# Fitting an antibody to a SnoaL-like domain

The target, a SnoaL-like domain-containing protein from Actinomycetes: MNEDHPAVRAGRASQAAASGHDKEAWLDLFAEDGVVEDPVGPSGFDPEGKGHHGREEIAAFYDKTIGVAESLEFRFGDGFACGNEVAFTGLIRTSIGGHIIDAEGVFTYKVDDAGKIVALRAFWEVDRAMATARPA

The starting antibody Fv: VH: QVQLVQSGAEVKKPGSSVKVSCKASGYTSNSYISSWVRQAPGQGLEYLGYIFLINGIANYNDKFKGRVTITADKSTSTAYMELSSLRSEDTAVYYCARNDILNGYEDSFVWGQGTMVTVSS VL: DVVMTQSPLSLPVTLGQPASISCRSSQSLLVSNGNSSLYWFQQRPGQSPRRLIYKASNRFSGVPDRFSGSGSGTDFTLKISRVEAEDVGVYYCMQNLKAIYTFGQGTKLEIK

Structure prediction before any mutation:
Amino acid sequence: MNEDHPAVRAGRASQAAASGHDKEAWLDLFAEDGVVEDPVGPSGFDPEGKGHHGREEIAAFYDKTIGVAESLEFRFGDGFACGNEVAFTGLIRTSIGGHIIDAEGVFTYKVDDAGKIVALRAFWEVDRAMATARPA
Amino acid sequence: QVQLVQSGAEVKKPGSSVKVSCKASGYTSNSYISSWVRQAPGQGLEYLGYIFLINGIANYNDKFKGRVTITADKSTSTAYMELSSLRSEDTAVYYCARNDILNGYEDSFVWGQGTMVTVSS
Amino acid sequence: DVVMTQSPLSLPVTLGQPASISCRSSQSLLVSNGNSSLYWFQQRPGQSPRRLIYKASNRFSGVPDRFSGSGSGTDFTLKISRVEAEDVGVYYCMQNLKAIYTFGQGTKLEIK
Repeated sequence: MNEDHPAVRAGRASQAAASGHDKEAWLDLFAEDGVVEDPVGPSGFDPEGKGHHGREEIAAFYDKTIGVAESLEFRFGDGFACGNEVAFTGLIRTSIGGHIIDAEGVFTYKVDDAGKIVALRAFWEVDRAMATARPA
Repeated sequence: QVQLVQSGAEVKKPGSSVKVSCKASGYTSNSYISSWVRQAPGQGLEYLGYIFLINGIANYNDKFKGRVTITADKSTSTAYMELSSLRSEDTAVYYCARNDILNGYEDSFVWGQGTMVTVSS
Repeated sequence: DVVMTQSPLSLPVTLGQPASISCRSSQSLLVSNGNSSLYWFQQRPGQSPRRLIYKASNRFSGVPDRFSGSGSGTDFTLKISRVEAEDVGVYYCMQNLKAIYTFGQGTKLEIK
């Protein structure tokens, strides 16, 4: 995997800022019109599945997800970098409410020429993740 | 907005069982737990246990282990708490509460109206 | 078990004056994000508990700003800046760090 690839760098920076609970550092990784879809499609945080667009909506997403997680651990395997994008496979292990939950899936990052994230798209299934839930 | 509606008050004899229901209405997700808490007259809150609605896995306070059973019917968004071998000290208001584990803080701990269970000879 | 201890257990307050309720846990409630896994609930006479504060210091929507939570780790405080008649009731802290959640004994707030 090319660790110097701009999308790989942005993905790793996003993972580090999220696991470190550094909201401002995480938000600053995004382009002004960046979008987050996590999970992609309709879900509890995105009933219409339209994504979270721009800094205000991405910040609200952070507060309702990363901000409430007691810990986040990114257990990703290889990243596959193509053009200005990367796809990681693996899981995000979240500790929340005295429980551990594993969201296994595919996590993609697309960057602009400045290396800012224009799209973060996470493919994971809520029911599948919740089936892994166990006491911490 | 989620609302929790519990079954009505019950009067029971010692040694019998009671089953209290808790039905959610409004928007619900697949990522919540249904908790059960009781309050004896003039006393504080005591946590009995909970169930994950999605997978039916329940966990219990050891104090009640063997007497409490918590179940769920995902198709009706209803959780149940059954307490067996009732004693007079089980006289209490029994509450259900729900919180969404993945969307934890804004949707946490919505409470039902409570169900009075009276155990007397 | 995580033991939650509140003080005082009875708190008479003059209307319009501040009130302060302490909650102490037997073990640290800190998590890796720097927050503490602590809730505050209010129970008015004859009613179900009502959520007030999550993560030690964050108000739930609809909770008046005269309520504030503070503290970290093992020591926590709920403050009411100016007590109103509607604040009468019992206040409970609760930990959610460990899956069988536990409550403090409750603090009964009364107008004297």

The site spans target H21, F45, G67–E70, I96–I101 and V126–P135. Numbering is sequential along each chain, not by an antibody scheme. All structures and binding outcomes here are computed predictions, not assay results.

## CDR-H3 and its neighbouring loops

Problem 1. Heavy-chain N103 rests against target F45, and light-chain V31 against target E70. Do N103→S and V31→H make this binder stickier?

Solution. No, it is predicted to be about equally sticky, so the start remains the running best. Both replacements keep the same partners, which may explain the tie.

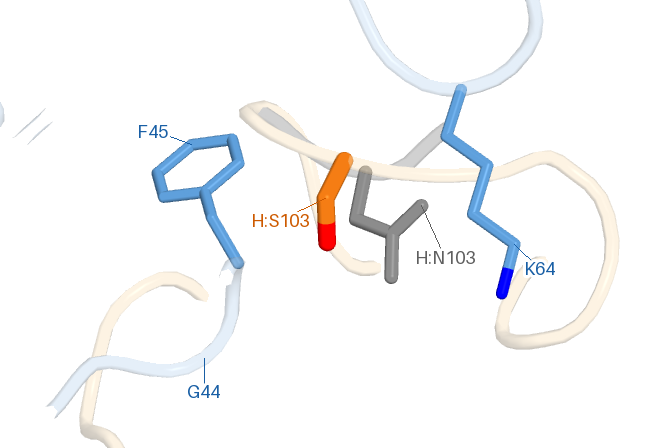
Heavy-chain N103→S, with the old side chain gray, the new one orange, and target G44, F45 and K64 blue. In every panel, a dashed line is a polar contact in that particular model; only those that persist from model to model count as bonds in the text.

Problem 2. Heavy-chain Y105 touches target V68, while light-chain N96 shares a backbone hydrogen bond with target G98. Are Y105→M and N96→A harmful or helpful to the complex?

Solution. Neither; they are modelled as roughly neutral and are not kept. Methionine shifts to target G97, perhaps offsetting the bond lost with alanine.

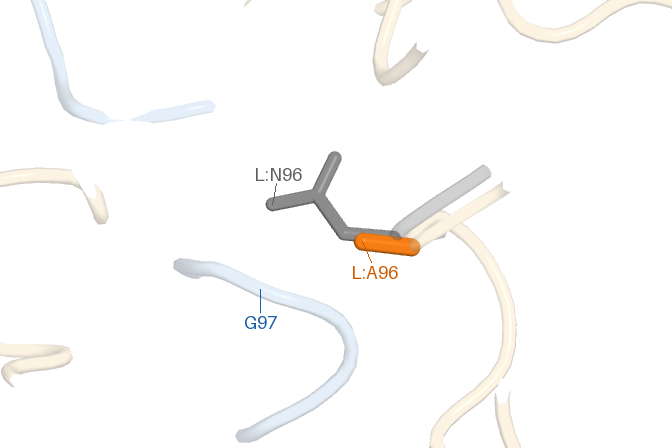
Light-chain N96→A beside target G97.

Problem 3. Heavy-chain S31 contacts target M130, and heavy-chain Y105 contacts target V68. Is the S31→D, Y105→P variant a weaker or stronger partner?

Solution. Apparently neither, by prediction, and the running best stands. Proline retains the V68 contact, aspartate approaches the like-charged target D127, and heavy-chain N30 loses its hydrogen bond there. Heavy-chain N55 gains one to target M130's backbone, possibly compensating.

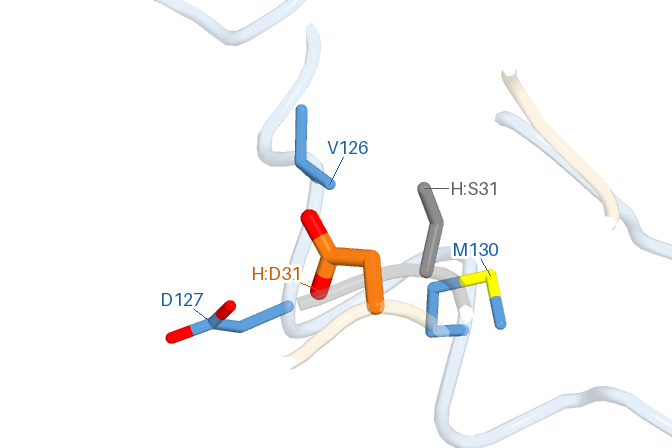
Heavy-chain S31→D with target V126, D127 and M130.

## Around target H99 and M130

Problem 4. Heavy-chain Y50 lies against target H99 and hydrogen-bonds to it; light-chain L97 grazes target G98. Consider Y50→R with L97→K. Do they raise, lower, or preserve binding?

Solution. They lower predicted binding and are dropped. The variant cannot be placed reliably, so losing tyrosine's fit against H99 is only a possible cause.

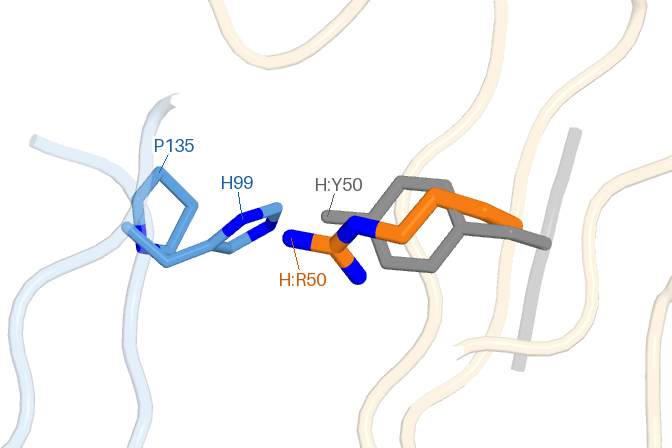
Heavy-chain Y50→R with target H99 and P135.

Problem 5. Heavy-chain N55 skims target M130 and A131, while heavy-chain I101 meets the target's own I101. Tell me whether N55→D with I101→N leaves binding better or worse than the running best.

Solution. Far worse, as computed, so neither is kept. No dependable pose emerges, but putting charged and polar groups near hydrophobic side chains plausibly costs binding.

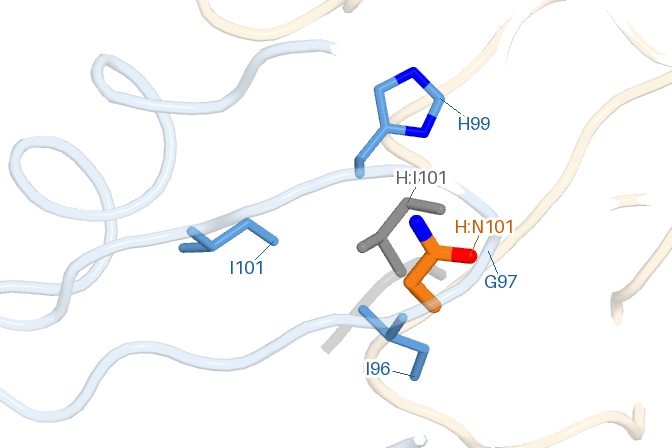
Heavy-chain I101→N with target I96, G97, H99 and I101.

Problem 6. Heavy-chain S31 touches target M130, and light-chain N96 bonds to target G98, backbone to backbone. Are S31→Y and N96→T expected to be affinity-enhancing or affinity-reducing?

Solution. Expected to be greatly enhancing, and both enter the running best. Tyrosine covers target V126 and M130 and hydrogen-bonds to D127, which heavy-chain N30 releases. Threonine keeps the backbone bond. A ring with a polar tip seems suited to this partly greasy, partly charged helix, though either mutation may contribute.

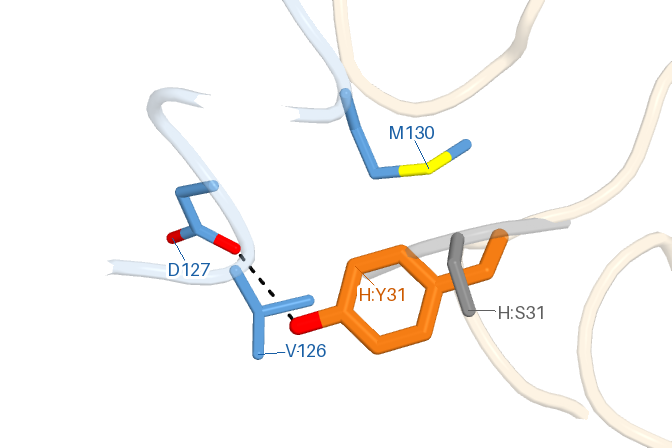
Heavy-chain S31→Y with target V126, D127 and M130.

Problem 7. Heavy-chain I101 now only brushes target I96 and I101; light-chain V31 leans on target E70. Do I101→V and V31→K make this binder stickier?

Solution. No, it is predicted to be far less sticky, and both are discarded. Valine touches target M130, and lysine forms a salt bridge with E70. The smaller valine may fill less space, or the bridge may not repay stripping water from two charges.

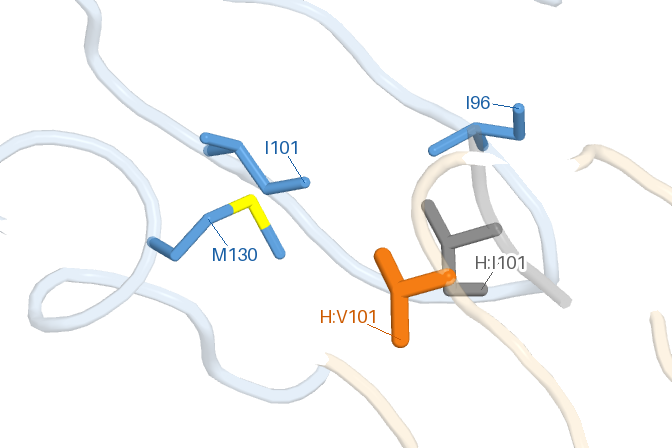
Heavy-chain I101→V with target I96, I101 and M130.

Problem 8. Heavy-chain F52 sits against target H99 and A133, while heavy-chain I101 scarcely reaches target I96 and I101. Are F52→I and I101→L harmful or helpful?

Solution. Helpful in the model, and both carry forward. Isoleucine keeps phenylalanine's partners, leucine settles against target H99 and M130, and heavy-chain N55 trades its bond to target M130 for bonds to the A131 and A133 backbones. Together, the new shapes probably fit more snugly.

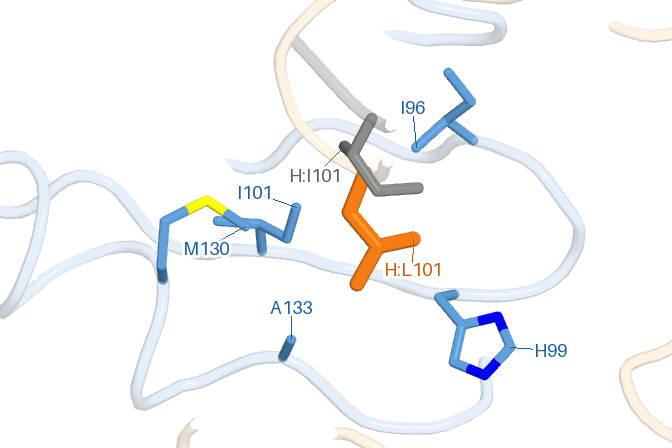
Heavy-chain I101→L with target I96, H99, I101, M130 and A133.

## CDR-L1 and the heavy-chain loops

Problem 9. Heavy-chain L101 contacts target H99 and M130. Light-chain S32 hydrogen-bonds to target E70's backbone through both its backbone and its side chain. Is the L101→K, S32→H variant a weaker or stronger partner?

Solution. Weaker, it appears from the prediction, so it is set aside. Lysine turns to target G97, histidine keeps only the backbone bond, and heavy-chain L102 loses target F45 and M130. Disturbed hydrophobic packing is one likely cost.

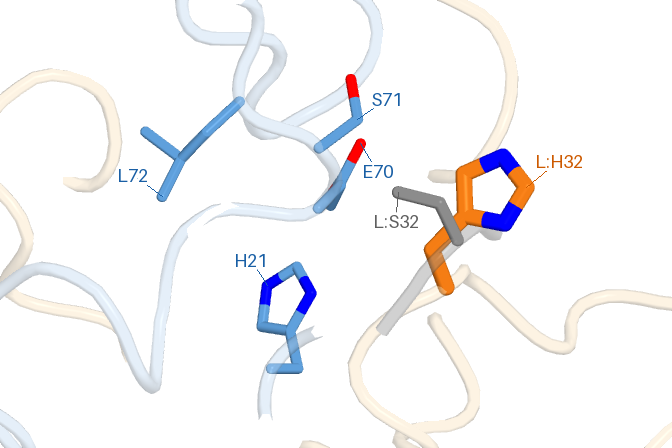
Light-chain S32→H with target H21, E70, S71 and L72.

Problem 10. Heavy-chain I33 touches target H99, and light-chain S32 bonds to target E70. Consider I33→L with S32→G. Do they raise, lower, or preserve binding?

Solution. They preserve predicted binding, leaving the running best unchanged. Leucine still meets H99 and glycine retains the backbone bond, suggesting that serine's hydroxyl is dispensable.

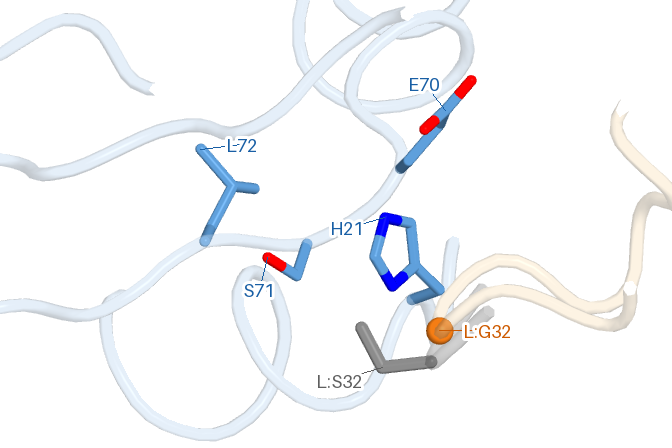
Light-chain S32→G with target H21, E70, S71 and L72.

Problem 11. Heavy-chain I52 contacts target H99 and A133; heavy-chain N99 has no consistent target partner. Tell me whether I52→F with N99→E leaves binding better or worse than the running best.

Solution. Worse, as computed, and neither stays. Phenylalanine touches the same residues, and glutamate just reaches target G97. These contacts do not explain the loss, though a partly buried charge might.

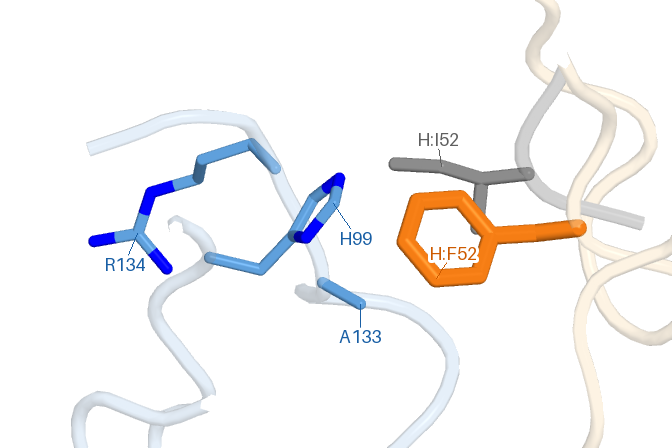
Heavy-chain I52→F with target H99, A133 and R134.

Problem 12. Heavy-chain G104 grazes target V68, and light-chain S32 bonds to target E70. Are G104→Y and S32→G expected to be affinity-enhancing or affinity-reducing?

Solution. Expected to be enhancing, and both join the running best. Tyrosine lies against target I96, while glycine keeps the backbone bond. The tie in trial 10 hints that the added ring matters, but neither mutation is tested alone.

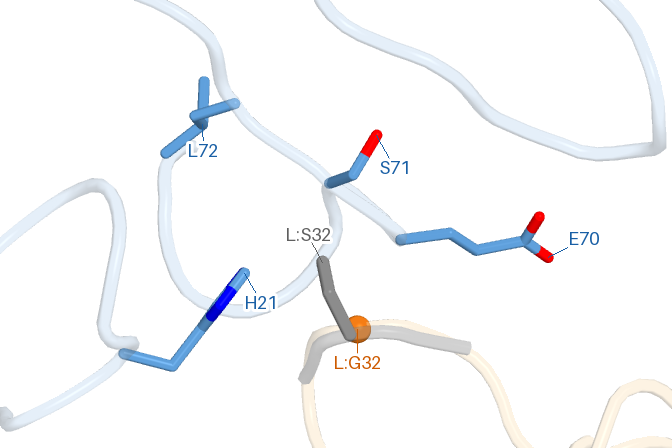
Light-chain S32→G with target H21, E70, S71 and L72.

Problem 13. Heavy-chain Y31 covers target V126, D127 and M130, hydrogen-bonding to D127; light-chain V31 touches target E70. Do Y31→H and V31→K make this binder stickier?

Solution. No, it is modelled as less sticky, so both are dropped. Histidine keeps the hydrogen bond and the M130 contact but loses V126, perhaps for lack of reach. Lysine again forms a salt bridge with E70 in a losing pair.

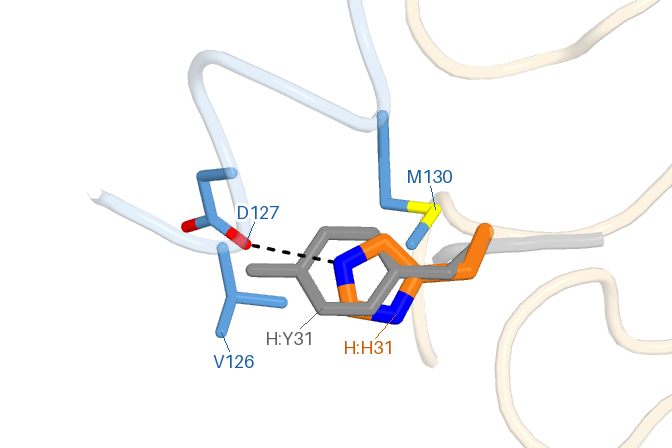
Heavy-chain Y31→H with target V126, D127 and M130.

Problem 14. Light-chain V31 contacts target E70, while light-chain N33 touches target H21 and hydrogen-bonds to the A69 and E70 backbones. Are V31→Y and N33→H harmful or helpful?

Solution. Very harmful, by prediction, and neither is kept. Tyrosine meets target A69 and E70; histidine touches target G20 and H21 and bonds to G20's backbone. Asparagine's bonds are gone, possibly because the bulkier pair displaces the loop.

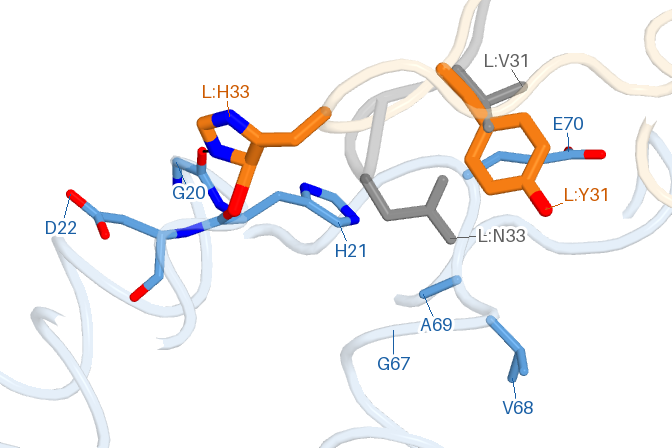
Light-chain N33→H and V31→Y, with the old binder laid onto the new pose, near target G20, H21, A69 and E70.

## The whole interface

The overall best comes from trial 12 and is predicted to bind far better than the start. It carries heavy-chain S31→Y, F52→I, I101→L and G104→Y, with light-chain S32→G and N96→T.

Its sequence: VH: QVQLVQSGAEVKKPGSSVKVSCKASGYTSNYYISSWVRQAPGQGLEYLGYIILINGIANYNDKFKGRVTITADKSTSTAYMELSSLRSEDTAVYYCARNDLLNYYEDSFVWGQGTMVTVSS VL: DVVMTQSPLSLPVTLGQPASISCRSSQSLLVGNGNSSLYWFQQRPGQSPRRLIYKASNRFSGVPDRFSGSGSGTDFTLKISRVEAEDVGVYYCMQTLKAIYTFGQGTKLEIK

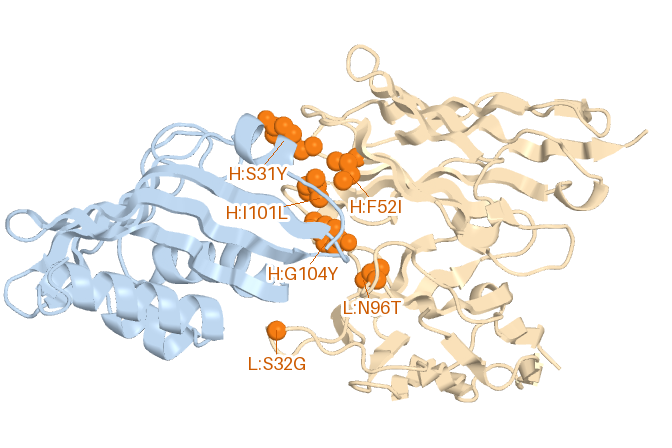
The final complex, with the target pale blue, the binder pale orange, and side chains that differ from the start as orange spheres.

Because the mutations come in pairs, preferences at single positions are inferences. On the heavy chain, the predictions favor tyrosine at 31 against the target's V126–M130 helix, at 50 against target H99, and at 104 against target I96. They also favor aliphatic heavy-chain I52, L101 and L102 over the surface formed by target F45, H99, I101 and M130, with heavy-chain N55 bonding to nearby target backbone.

On the light chain, they favor hydrogen bonds to target backbone: a small residue at 32 and asparagine at 33 beside target A69 and E70, and T96 and Y101 beside target G98 and G97. Valine suffices at light-chain 31.

They disfavor shrinking heavy-chain 101 or making it polar, and introducing rings at light-chain 31 and 33 together. Added charge also calls for caution: no variant that gains a charged residue improves predicted binding, even when a salt bridge forms.